An antibody at this site had to accommodate mixed chemistry: glutamates on a helix, lysine and arginine in a nearby loop, and nonpolar side chains beside exposed backbone. The target was a SWIM-type domain-containing protein from a Clostridiaceae bacterium.

Target sequence: MILNIKLNEIQELATNGKAYAEGRQFFTDGYIREMIYDAAKKQYQARIYDPETGDAITTITVNKQGRPIHASCSCDDFKQFVGCCSHLVASMLLAESTEINPGKKKI

Starting antibody Fv: VH: EVQLVQSGAEVKKPGDSLKISCKGSGYTFTNYYIGWVRQKPGKGLEWMGIIRVSKSSTRYSPSSLGQVSISVDKSISTAYLQWSSLKASDTAMYYCARPMVEQGKLYPQVAMEYWGQGTLVTVSS VL: QSVLTQPPSVSAAPGQKVTISCSGSNSNYEEDDISWYQQLPETAPKLLIYENNKRPSGIPDRFSGSKSGTSATLGITGLQTGDEADYYCGTYDSNENRWVFGTGTKVTVL

Backbone model:
Amino acid sequence: MILNIKLNEIQELATNGKAYAEGRQFFTDGYIREMIYDAAKKQYQARIYDPETGDAITTITVNKQGRPIHASCSCDDFKQFVGCCSHLVASMLLAESTEINPGKKKI
Amino acid sequence: EVQLVQSGAEVKKPGDSLKISCKGSGYTFTNYYIGWVRQKPGKGLEWMGIIRVSKSSTRYSPSSLGQVSISVDKSISTAYLQWSSLKASDTAMYYCARPMVEQGKLYPQVAMEYWGQGTLVTVSS
Amino acid sequence: QSVLTQPPSVSAAPGQKVTISCSGSNSNYEEDDISWYQQLPETAPKLLIYENNKRPSGIPDRFSGSKSGTSATLGITGLQTGDEADYYCGTYDSNENRWVFGTGTKVTVL
């Protein structure tokens, strides 16, 4: 399963430029410790190592076309704002660039 | 109290330019989106576009793309809808609306919670 | 194909229940949330229902929403003369990244 979203859409969804930049850094540094795709929920689930706040848990729910329709993160930034926190940016970058097989972890 | 107050009614001719306004008050303007919706005489609601105020980034409906411009002035908490050359078919009521924003949401997929009073634009020769 | 279809009109006597359907193409809107709006004569639209079945503060519980697949329904119980208005469904189309409104339904109180 590959997330159906364009890179410029991920950048637009980021709450601000800092969230996008940090999310790209988490992605490039390999801080996404695991990601699975739950086919029954149509949902990506990931654990992101964040050295400042500890691990963050992200979810991304998709429609039949693989478009993201809902998302969540355990971090305070996501809970306070609309759009993607840095952890969700990282998760979307991985899910957009990499096929995630149902039920398998991706590191 | 959250309010969206629009500029007054306009009577124009084909080919005229026009810029109508929507001023938000009672909330932090930059934390929200502003959408524009038109309603032609005797017709239903038609979404025209949306602006994410914090980024000044816009998306347009297919029928509005290249026909109208959406912008904001953050310093006065005001959004704009602008035509460079009006047509008779632009005669409509124009509403601005603020989508409901719930913390912890991905998109402005939330319903249009607050609406301006509307600006009637009449374009006739 | 990005159309939300509603019946043009419905009517009932005061105190009765009316329902208004909102239908899209099956694959386009099945997973997108539906909102409902009331437009009283010569006024701006007002939000009645969001996220398929939730009411904003100040909307009485005689207004209700439901969704099954690509079909959504607004219910109005205890119909009042003040409910005579146009009603629109709406959704954010997640595939096309745009808002779509339904064709509208005129409610007449007999």

Residues were numbered sequentially along each chain, not by an antibody convention. All structures and binding effects were computed, and only experiments could confirm them. Each design was compared with the baseline, the best design up to that point.

The first change was VL N95R in CDR-L3, where asparagine hydrogen-bonded to target N63 and Q65 and rested against Q65. It was predicted to impair binding severely. The complex could not be placed reliably, so new contacts were unknown. A long cation probably suited this loop poorly, with target K64 and R67 nearby.

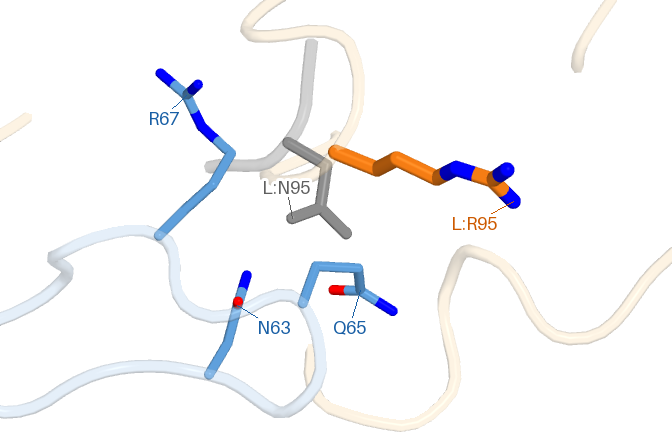
VL N95R beside target N63, Q65 and R67, with the old side chain gray, the new one orange and target residues blue. The close-ups each come from a single predicted structure, whose polar contacts are dashed; the discussion ignores those that don't recur across predictions.

Next came VH Y107R in CDR-H3. The tyrosine lay against target L13 and hydrogen-bonded to the backbone of P68. The change was predicted to improve binding and entered the baseline. Arginine kept those interactions and formed a salt bridge with target E9, which may have outweighed its proximity to positively charged R67. Elsewhere, VH R59 paired with target E12 and VH Q109 bonded to the I69 backbone, while VH S57 lost its hydrogen bond to E12.

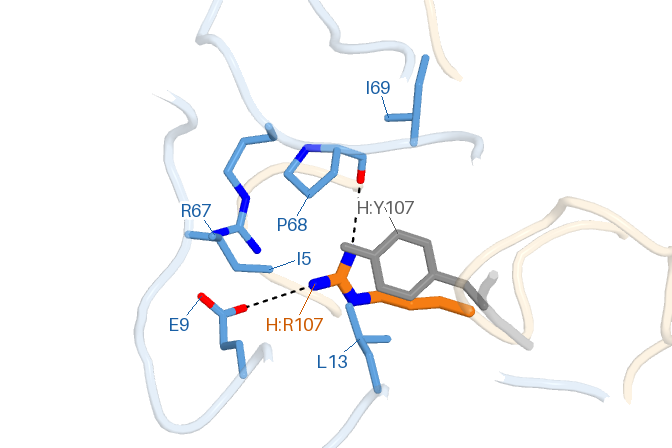
VH Y107R among target I5, E9, L13, R67, P68 and I69.

VH L106Y replaced the neighboring leucine, which nestled against target P68, the strand from I69 to A71, and M92. It was predicted to impair binding greatly, and no dependable pose emerged. This largely nonpolar patch may have lacked room for a rigid ring and its hydroxyl.

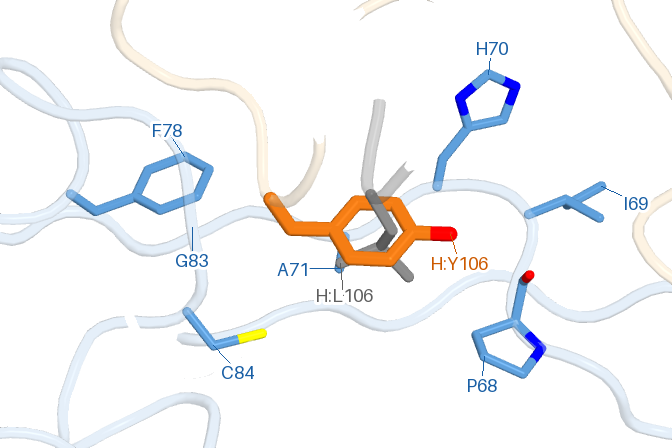
VH L106Y with target P68 to A71, F78, G83 and C84.

VL N95K returned to the asparagine that bonded to target N63 and Q65. Lysine was also predicted to impair binding sharply, leaving the pose uncertain. Like arginine, it offered length and positive charge where a compact amide seemed to fit.

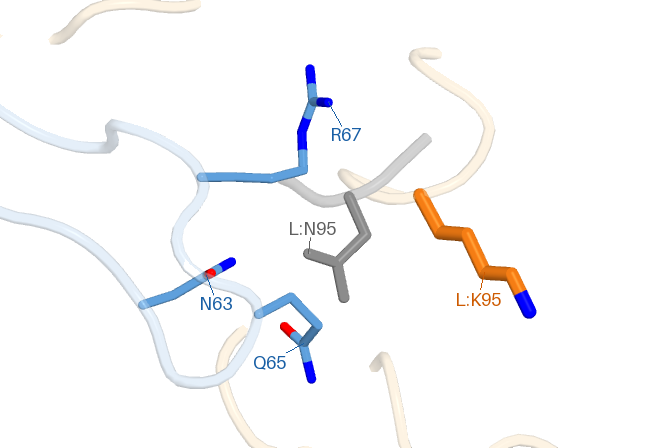
VL N95K near target N63, Q65 and R67.

VL N95R was then tried on the baseline carrying VH R107, with the asparagine's contacts to target N63 and Q65 still intact. Again it was predicted to impair binding heavily, and no credible pose resulted. The CDR-H3 change evidently did not make arginine acceptable here.

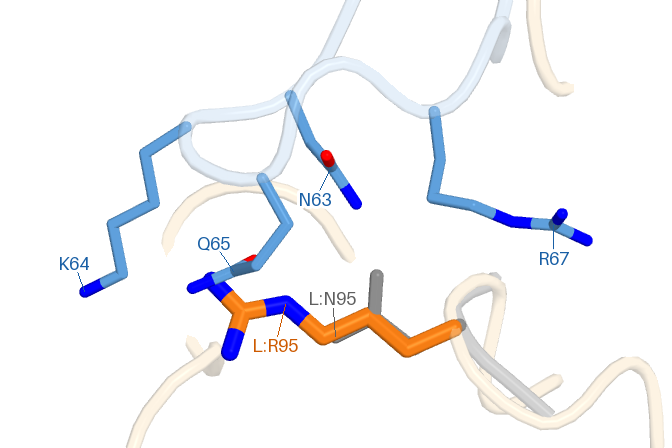
VL N95R laid onto the earlier design's pose, beside target N63, K64, Q65 and R67.

In CDR-L1, VL N28D changed an asparagine that only grazed target Q65. This was predicted to improve binding and was carried forward. The aspartate made no persistent target contact, so contacts did not explain the gain. Longer-range attraction to the basic loop was one possibility.

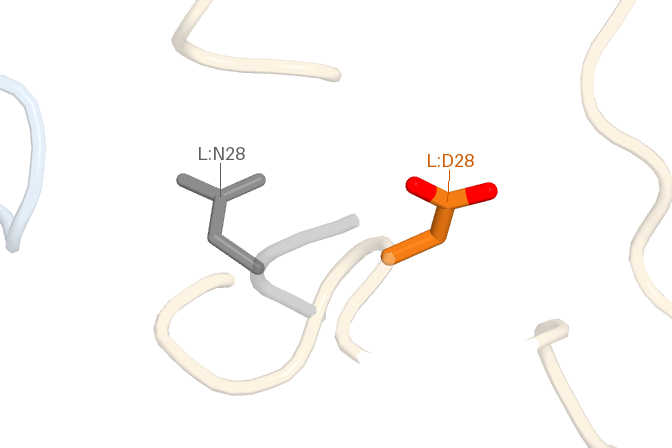
VL N28D, with the old binder laid onto the new pose and no target residue close enough to draw.

VL S94V altered a CDR-L3 serine whose backbone hydrogen-bonded to target R67. Valine was predicted to improve binding, and it joined the baseline. It preserved that bond and packed against target I69, suggesting that a small hydrophobic group suited the strand's surface. VH R52 gained a salt bridge to target E12, and VH S57 regained its bond there. However, VH R107 lost its pairing with E9 and VH Q109 its bond to I69, so the benefit may not have been purely local.

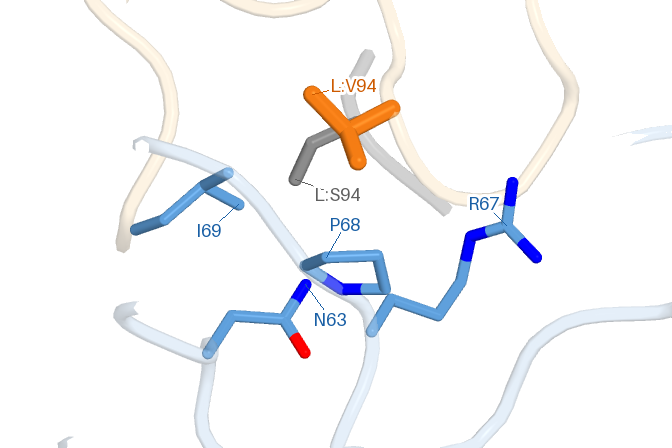
VL S94V with target N63, R67, P68 and I69.

VH V101N changed a CDR-H3 valine that just brushed target V82. The design was predicted to impair binding severely and gave no trustworthy pose. So faint a contact hardly explained this; the valine may have supported the shape of its own loop.

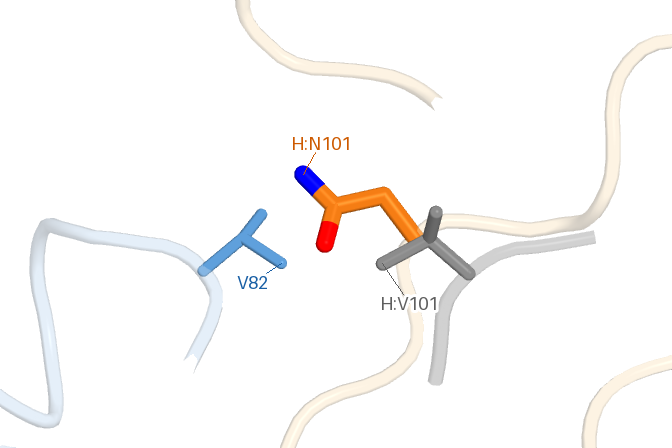
VH V101N next to target V82.

VL E30D shortened a CDR-L1 glutamate that formed a salt bridge with target K64. Predicted binding was essentially unchanged, and the baseline stood. Aspartate kept the bridge, while VH V101 settled against target V82. The flexible lysine could presumably reach either acid.

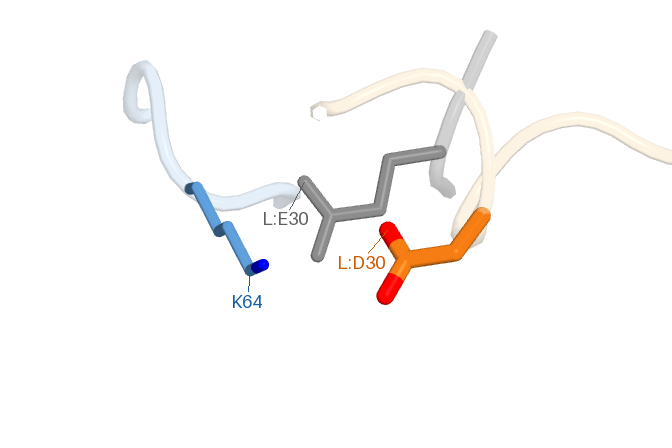
VL E30D beside target K64.

In VH Q109M, the original CDR-H3 glutamine made only marginal contact with target I69. Methionine was predicted to impair binding. It packed against I69, but the VH R52 salt bridge and VH S57 hydrogen bond to target E12 disappeared. Those losses may have cost more than the packing returned.

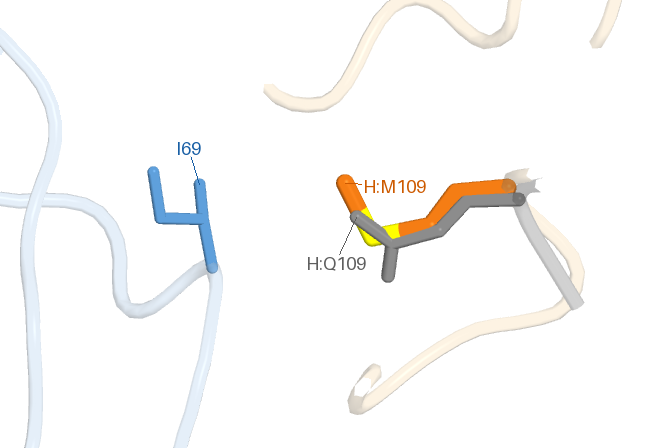
VH Q109M beside target I69.

VL S27D replaced a CDR-L1 serine at the fringe of target K64. It was predicted to leave binding about the same and was not retained. Aspartate did form a salt bridge with K64, but that lysine already had a partner in VL E30, perhaps leaving little to gain.

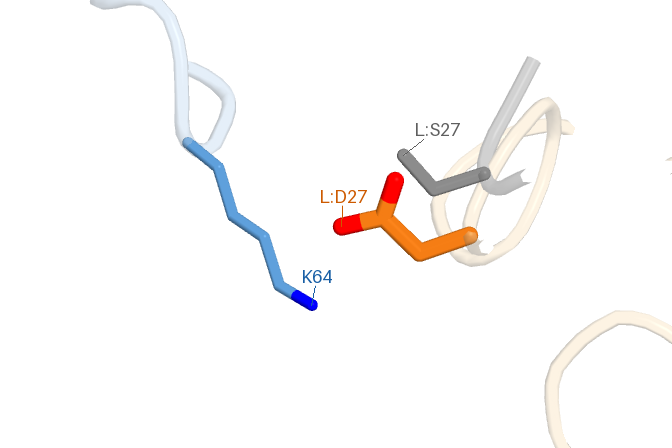
VL S27D near target K64.

VH S57I, in CDR-H2, removed the hydroxyl that hydrogen-bonded to target E12. The change was predicted to impair binding. Isoleucine lay against E12, and VH R59 replaced VH R52 as that glutamate's salt-bridge partner. Renewed contacts of VH R107 with target E9 and VH V101 with V82 did not compensate. A hydrocarbon was probably a poor neighbor for the carboxylate.

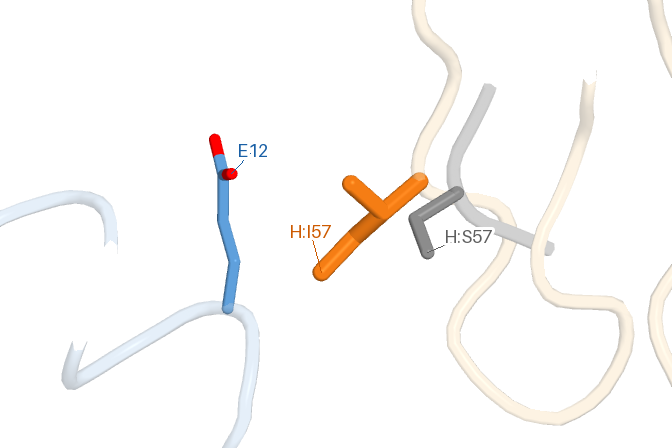
VH S57I against target E12.

VH Q103G removed a CDR-H3 side chain that rested on target F78. This was predicted to impair binding greatly. Glycine only skimmed target F78 to F81, and VH G104 switched its backbone hydrogen bond from A71 to F78. VH R59 paired with target E12 as the R52 salt bridge and S57 bond vanished, and VH V101 packed on V82. Lost packing and added flexibility likely let the loop shift.

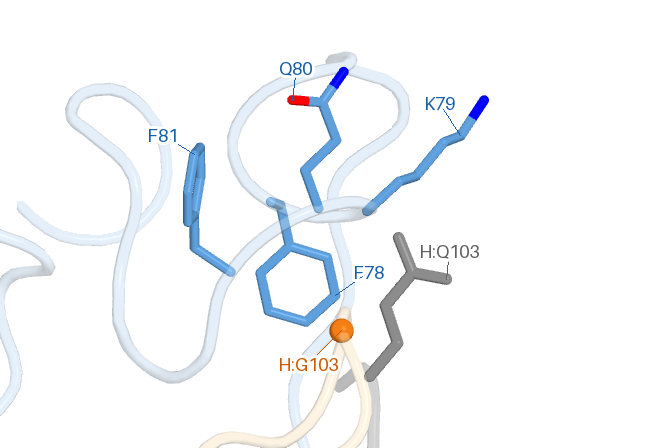
VH Q103G, with the old binder laid onto the new pose, beside target F78, K79, Q80 and F81.

VL V94W enlarged the valine that packed on target I69 and bonded through its backbone to R67. Tryptophan was predicted to impair binding substantially. It kept those contacts and reached target P68, but VH R107 lost its bond to the P68 backbone and paired with E9 and E12. VH R59 also engaged E12, while the R52 salt bridge and S57 bond were lost. The bulky ring apparently rearranged an interface that had accommodated valine.

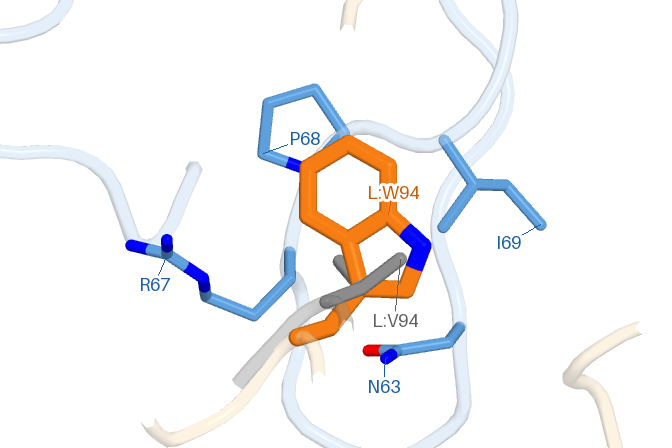
VL V94W with target N63, R67, P68 and I69.

The best design overall combined VH Y107R, VL N28D and VL S94V. It was predicted to bind far better than the start, although its modelled interface was only moderately certain.

Final sequences: VH: EVQLVQSGAEVKKPGDSLKISCKGSGYTFTNYYIGWVRQKPGKGLEWMGIIRVSKSSTRYSPSSLGQVSISVDKSISTAYLQWSSLKASDTAMYYCARPMVEQGKLRPQVAMEYWGQGTLVTVSS VL: QSVLTQPPSVSAAPGQKVTISCSGSNSDYEEDDISWYQQLPETAPKLLIYENNKRPSGIPDRFSGSKSGTSATLGITGLQTGDEADYYCGTYDVNENRWVFGTGTKVTVL

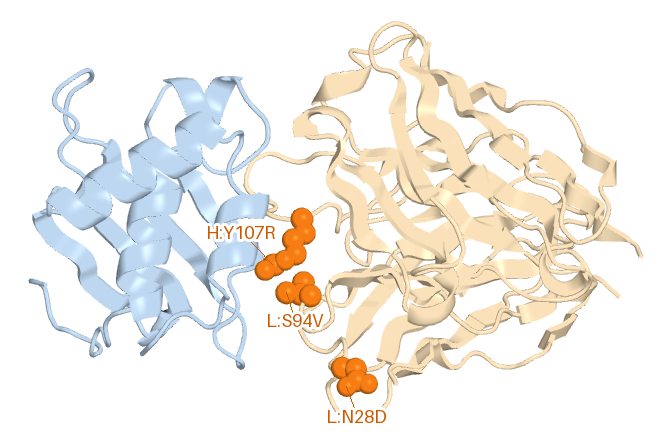
The final complex, with the target pale blue, the binder pale orange and side chains differing from the start as orange spheres.

For this target, the predictions favored a nonpolar center with polar surroundings. Leucine at VH 106 covered target L13, P68 to A71 and M92, supported by a small hydrophobe at VL 94 against I69. In CDR-H3, VH Q103 packed on target F78, VH G104 bonded to the A71 backbone, and valine was preferred at VH 101. Arginine was favored at VH 107, although its E9 salt bridge did not persist.

Target E12 suited cations and hydrogen-bond donors, supplied by VH R52, K55 and S57. Target K64 and K42 paired with acids at VL 30 and 31, and aspartate was favored at VL 28 without direct contact. Small amides at VL 95 and 97 bonded to target N63 and E9, respectively.

The predictions argued against long cations at VL 95, large aromatics at VH 106 or VL 94, hydrophobic replacements at VH 57 or 109, asparagine at VH 101 and glycine at VH 103. An added contact was best judged alongside whatever the rest of the interface gave up.